# An antibody Fv against a DUF1844 protein

The target is a DUF1844 domain-containing protein from unclassified Candidatus Omnitrophota.

Target sequence: MEEEKKDFVPPKPDFSFFVTTLSLQASIALGQIANPATNKTEEDIVQAKFLIDTLGMLAEKTKGNLNIDESKLLENLLFDLRSVYLSKSKLPLDKKEKND

Starting Fv: VH: DVKLVESGGGLVKPGGSLKLSCAASGFTFSSYNMSWVRQTPEKRLEWVAIIYKNGNGSYYSDSVKGRFTISRDNAKNTLYLQMSSLKSEDTAMYYCTRIPKIVIPIGYFDYWGQGTSVTVSS VL: DIQMTQSPASLSASVGETVTITCRASGNVFNLLAWYQQKQGKSPQLLVYNARSLADGVPSRFSGSGSGTQYSLKINSLQPEDFGSYYCQHGFGTTATFGGGTKLEIK

Predicted starting complex, target first:
Amino acid sequence: MEEEKKDFVPPKPDFSFFVTTLSLQASIALGQIANPATNKTEEDIVQAKFLIDTLGMLAEKTKGNLNIDESKLLENLLFDLRSVYLSKSKLPLDKKEKND
Amino acid sequence: DVKLVESGGGLVKPGGSLKLSCAASGFTFSSYNMSWVRQTPEKRLEWVAIIYKNGNGSYYSDSVKGRFTISRDNAKNTLYLQMSSLKSEDTAMYYCTRIPKIVIPIGYFDYWGQGTSVTVSS
Amino acid sequence: DIQMTQSPASLSASVGETVTITCRASGNVFNLLAWYQQKQGKSPQLLVYNARSLADGVPSRFSGSGSGTQYSLKINSLQPEDFGSYYCQHGFGTTATFGGGTKLEIK
Repeated sequence: MEEEKKDFVPPKPDFSFFVTTLSLQASIALGQIANPATNKTEEDIVQAKFLIDTLGMLAEKTKGNLNIDESKLLENLLFDLRSVYLSKSKLPLDKKEKND
Repeated sequence: DVKLVESGGGLVKPGGSLKLSCAASGFTFSSYNMSWVRQTPEKRLEWVAIIYKNGNGSYYSDSVKGRFTISRDNAKNTLYLQMSSLKSEDTAMYYCTRIPKIVIPIGYFDYWGQGTSVTVSS
Repeated sequence: DIQMTQSPASLSASVGETVTITCRASGNVFNLLAWYQQKQGKSPQLLVYNARSLADGVPSRFSGSGSGTQYSLKINSLQPEDFGSYYCQHGFGTTATFGGGTKLEIK
């Protein structure tokens, strides 16, 4: 029996989707998620730092323009990514405290 | 062993309210994002809501946004779902689920409770 | 707001056969796709995460594959205990969506 095929509605871009994409790339670079191309857990600490700093830059550029859900998402992602980065590396990150 | 035990389900009339609880044990509750997932009588699985491990950040499916509130008490190892303005389409088995420690909000649900049944009927 | 289409909706097969269940997404889910097994009267249980990683205790006759918008679950050499329902799920972003499910019946 054929499954009924339904036309998909393309997703609209949104800020939460975008920063989650960057967080995913950072998580792969930190070795938390397997690299889709190799199916192996690998670390690229230099790339991880760049991606985390990019998310930090976005937090600054968007200050005052995010709704509460977007702001909390970005704050939580940055806190967790920076924590993992510090545990895996001795290289300092740009410090931007976003905790209460 | 990881254990999730839901409670608080029951029969409620349309427009009513109900609060579900999930008691967690066997892991450090405050280290994990948590979620509610429901299964309709037609056996469809529907994600309902997620709450971040620190309790500061929650996200809802469009079908429940504005009517349901997910919350947690990390001191009591308990997850909650406050349901208001209930509709017949909210009839389902409600599962408490755990999200693994990865730096993305959801990913997947590695542990599921046994569920608590909610019936919204006149 | 990624939508999921799972096929087939139901499937009958004999013990020892190989079956494949597919899941199609409306947009890239970046391999953040999971498969769950639900036996009658039980809660769903995780089988596969991140498209192809087996959860602890899952037999190697199960395998996940795919990328982008197209994913599959393959069950080699079906056993009687594999009877039940199977669901795919994406979890990218702050939302998650399940496929419609596949009921696997043993002939």

Antibody residues are marked HC (heavy chain) or LC (light chain) and numbered sequentially along each chain. Residues without a prefix belong to the target.

The site is largely helical. CDR-H2 meets D69, K72, L73, N76 and D80, while CDR-H3 reaches S23, L24, S27, D80 and L81. The light-chain loops cover F17, T20, T21 and L24, and the light-chain framework lies against F8 and V9. All structures and binding outcomes here come from prediction, not experiment.

Each mutant is made from the reference, the best design so far, and compared with it.

## 1. HC Y52S

In CDR-H2, HC Y52 rests against N76 and hydrogen-bonds to its backbone and to D80. The serine mutant is a far poorer predicted binder. It cannot be placed reliably on the target, so its contacts are unknown. Serine is probably too short to replace either the ring or its distant hydroxyl.

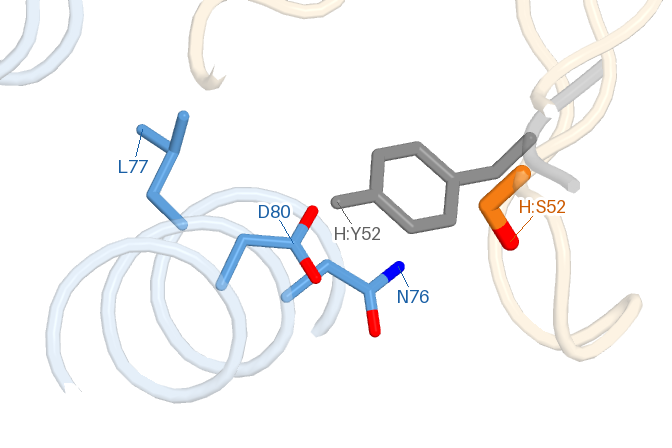
HC Y52S, with the old side chain gray, the new one orange, and target residues N76, L77 and D80 blue. Here and below, any dashes link polar atoms that lie close in one sampled model; only those that persist from model to model count as bonds in the text.

## 2. HC P105G

HC P105, in CDR-H3, only grazes T20, L73 and L77. Glycine is predicted to impair binding severely, and no dependable bound arrangement emerges. Such faint contacts hardly explain the loss. More plausibly, glycine makes the loop too flexible to present its neighbours properly.

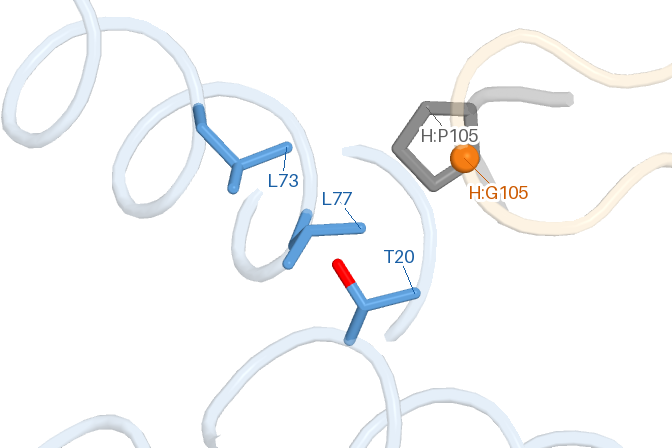
HC P105G beside T20, L73 and L77.

## 3. LC G93H

LC G93, in CDR-L3, makes marginal contact with T20. The histidine mutant is inferior by the score. The new ring meets S16 and F17 and hydrogen-bonds to their backbones, but HC N54 loses its bond to N76 and HC Y59 leaves D69. Added bulk may shift the Fv, buying local contacts at the expense of CDR-H2.

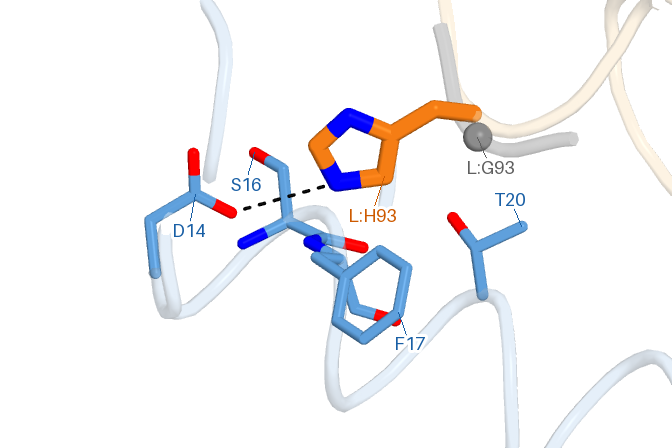
LC G93H with D14, S16, F17 and T20.

## 4. HC V103L + LC N31F

HC V103, in CDR-H3, contacts D80 and L81 while its backbone hydrogen-bonds to S23 and S27. LC N31, in CDR-L1, just brushes P36. The double mutant is a better predicted binder and becomes the reference.

HC L103 keeps the S23 bond and spreads across S27, Q32, D80, L81 and V84, and the backbone bond to S27 now comes from HC I102. LC F31 finds a nonpolar patch formed by L24, I28, I33 and P36. Both larger side chains probably bury more surface, though their contributions cannot be separated.

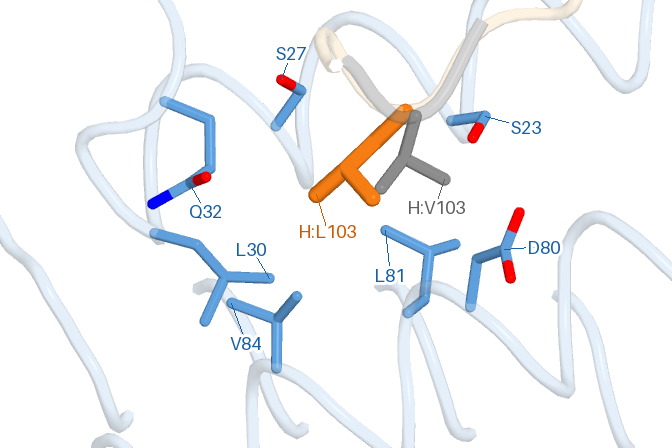
HC V103L among S23, S27, Q32, D80, L81 and V84.

## 5. LC F30L

The ring of LC F30, in CDR-L1, lies against F17, T21 and L24. With leucine, predicted binding is about the same, and the reference stands. Leucine only skims these residues, suggesting that close aromatic packing here is dispensable in this background.

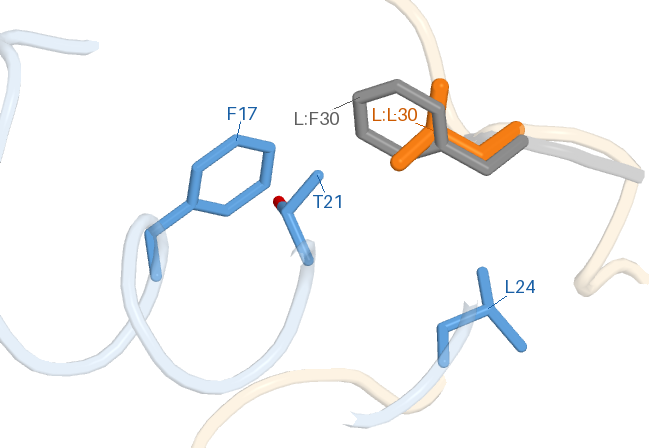
LC F30L facing F17, T21 and L24.

## 6. HC G57W

HC G57, in CDR-H2, is in glancing contact with K72 and N76. The tryptophan mutant is level by the score and is not kept. The indole covers D69, K72 and L73 and bonds to the D69 backbone, while HC Y59 gives up D69. One aromatic residue appears to take over another's role without net gain.

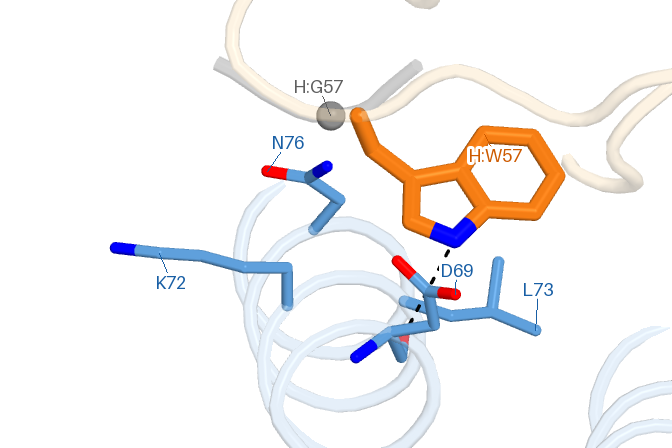
HC G57W near D69, K72, L73 and N76.

## 7. LC L32D

LC L32, in CDR-L1, makes a nonpolar contact with L24. The aspartate mutant is predicted to bind about as well, leaving the reference in place. Aspartate has no lasting partner on the target, and LC F31 loses L24, I28 and I33. New contacts from LC N50 to I33 and the A34 backbone may compensate.

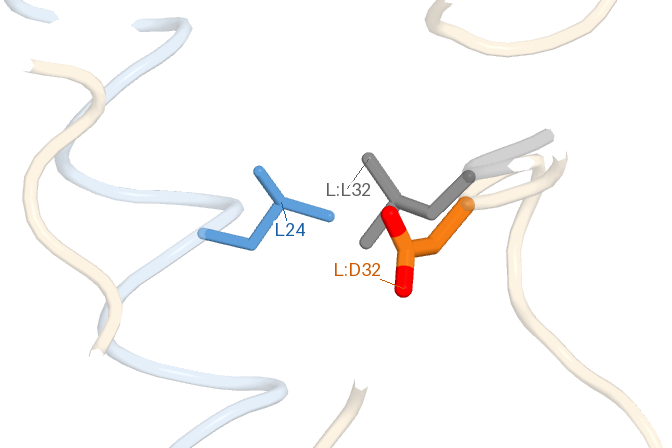
LC L32D next to L24.

## 8. HC Y59K

HC Y59, in CDR-H2, lies along D69 and L73 and hydrogen-bonds to their backbones. The lysine mutant is predicted to bind worse. Despite its complementary charge, lysine scarcely reaches D69, and HC N56 loses its backbone bond to N76. A flexible cation seems a poor substitute for a flat ring bearing a hydroxyl.

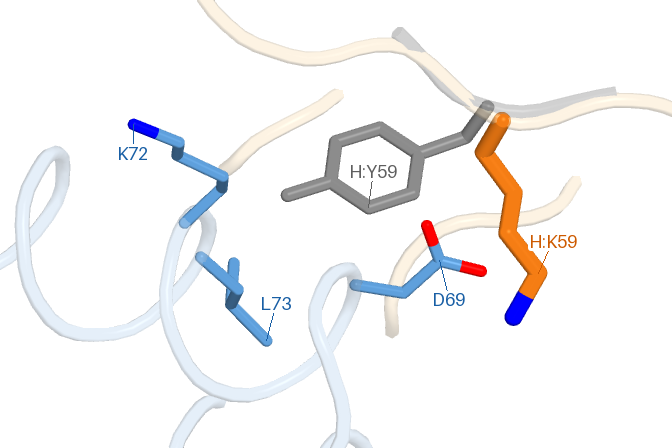
HC Y59K with D69, K72 and L73.

## 9. HC L103I

HC L103 touches S27, Q32, D80, L81 and V84, and its backbone bonds to S23. Its isomer isoleucine is predicted to impair binding. Only the L81 contact survives, while HC I102 loses its bond to S27 and HC I104 leaves S23. Branching next to the backbone, as in the original valine, probably fits this hollow less well.

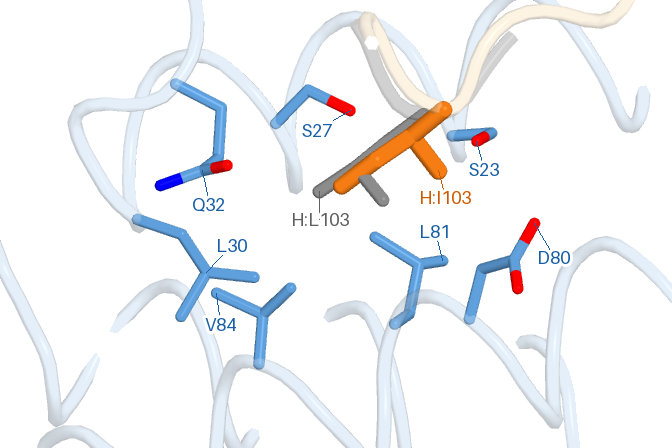
HC L103I among S23, S27, Q32, D80, L81 and V84.

## 10. LC L32Y

LC L32, resting on L24, now becomes tyrosine. This mutant is far inferior by the score. Tyrosine keeps L24 and adds P36, but LC F31 loses L24 and I28, and HC L103 loses D80. The tolerated aspartate also cost LC F31 those partners, so the contacts do not clearly explain the drop. The larger ring may crowd the interface.

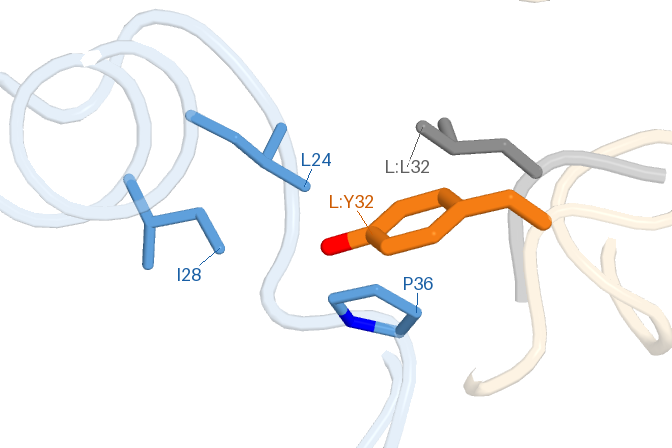
LC L32Y beside L24, I28 and P36.

## 11. LC F30Y

This mutation adds a hydroxyl to LC F30, which contacts F17, T21 and L24. Predicted binding is essentially unchanged, and the reference keeps phenylalanine. Tyrosine holds T21 and L24 but not F17, and its hydroxyl gains no hydrogen bond to the target.

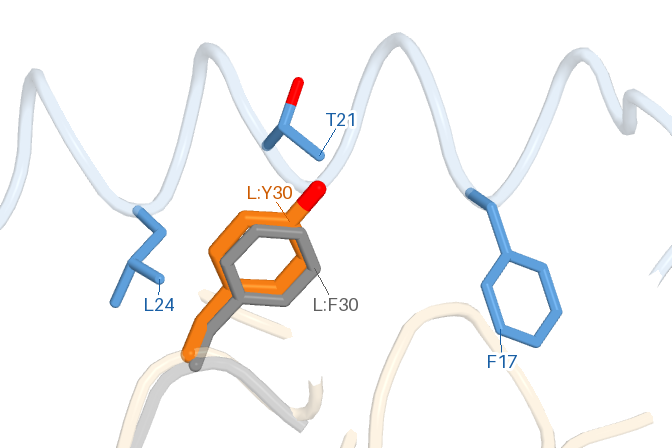
LC F30Y facing F17, T21 and L24.

## 12. HC L103F

Phenylalanine replaces HC L103 amid S27, Q32, D80, L81 and V84. The result is a poorer predicted binder. The backbone bond to S23 persists and the ring meets Q32, D80 and V84, but S27 and L81 are lost. Together with the isoleucine result, this suggests that the position selects for shape as well as hydrophobicity.

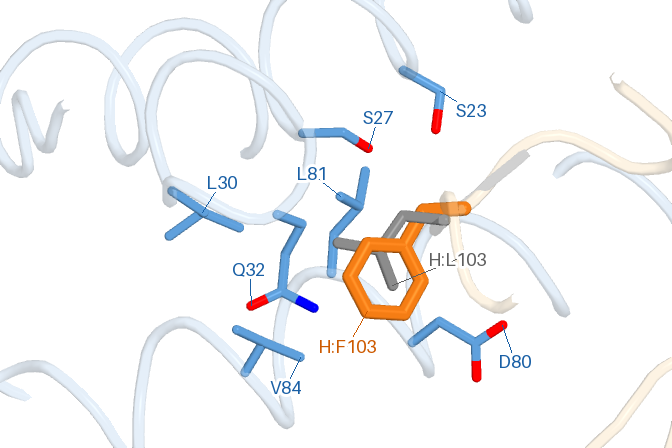
HC L103F among S23, S27, Q32, D80, L81 and V84.

## 13. LC F92V

LC F92, in CDR-L3, spans F17, T20, T21 and L24. Valine is predicted to improve binding and joins the reference. It touches only F17, while LC I2 gains F17 and HC P105 trades L77 for T20. LC F31 loses L24 and I28. The contacts alone do not explain the gain, but a smaller side chain may let the Fv settle with less strain.

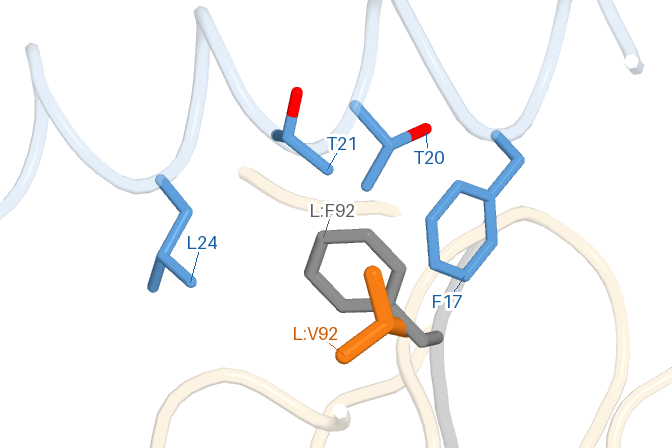
LC F92V with F17, T20, T21 and L24.

## 14. HC P105A + LC R52K

HC P105 now sits against T20 and L73, and LC R52, in CDR-L2, hydrogen-bonds to the P36 backbone. The double mutant is an equivalent predicted binder, and neither mutation is kept. Alanine lightly touches L73 and L77, and lysine only grazes P36. Alanine may preserve loop order that glycine could not, although the background differs and the two mutations could offset each other.

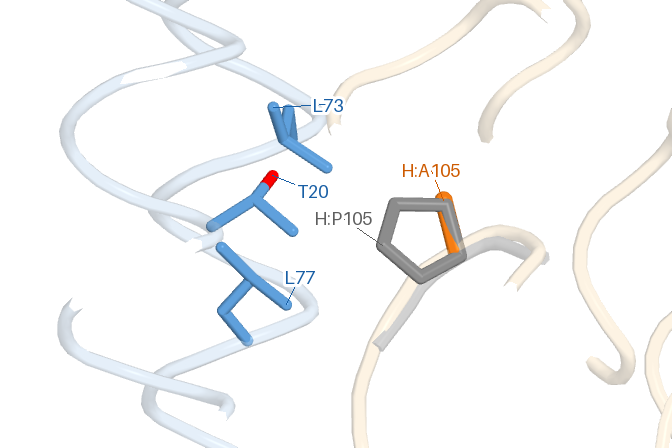
HC P105A beside T20, L73 and L77.

## 15. LC F30Y

With LC V92 in place, LC F30 contacts F17 and T21, and tyrosine is tried again. The mutant is predicted to bind better and becomes the reference. Tyrosine keeps both partners without a new hydrogen bond to the target, while LC I2 gains P11 and HC P105 loses T20. These shifts offer no clear mechanism, but the same mutation was neutral alongside LC F92, so its benefit appears to depend on the valine.

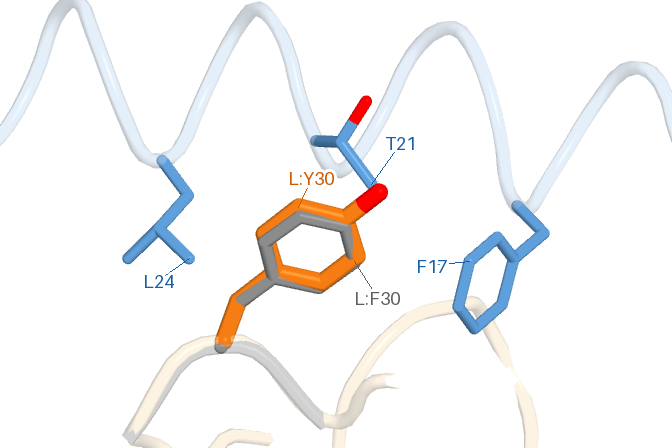
LC F30Y near F17, T21 and L24.

## What the target wants

The best design carries HC V103L + LC F30Y + LC N31F + LC F92V. It is a far better predicted binder than the starting Fv, and its interface is modelled with confidence.

Final Fv: VH: DVKLVESGGGLVKPGGSLKLSCAASGFTFSSYNMSWVRQTPEKRLEWVAIIYKNGNGSYYSDSVKGRFTISRDNAKNTLYLQMSSLKSEDTAMYYCTRIPKILIPIGYFDYWGQGTSVTVSS VL: DIQMTQSPASLSASVGETVTITCRASGNVYFLLAWYQQKQGKSPQLLVYNARSLADGVPSRFSGSGSGTQYSLKINSLQPEDFGSYYCQHGVGTTATFGGGTKLEIK

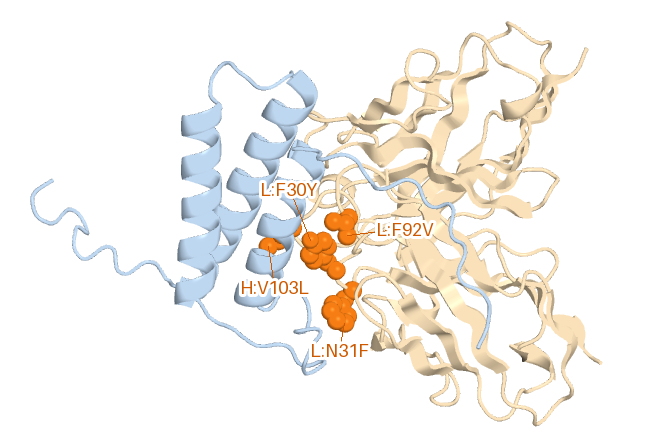
The final complex, with the target pale blue, the binder pale orange, and side chains that differ from the start as orange spheres.

Along the target's D69 to D80 stretch, the predictions favor tyrosines at HC 52 and HC 59. Beside them, HC K53 forms a salt bridge with D80, and HC N54 and HC N56 bond to N76. These neighbours were never varied, nor were the light-chain framework residues around F8. In CDR-H3, leucine is the preferred fit at HC 103, with the loop backbone bonding to S23 and S27.

Around F17, the predictions favor a compact valine at LC 92 paired with tyrosine at LC 30. Phenylalanine at LC 31 lies against P36, though its separate value is untested.

The changes to avoid are serine at HC 52, lysine at HC 59, isoleucine or phenylalanine at HC 103, glycine at HC 105, tyrosine at LC 32 and histidine at LC 93. On this surface, predicted binding seems to follow side-chain fit more than added bulk or extra contacts.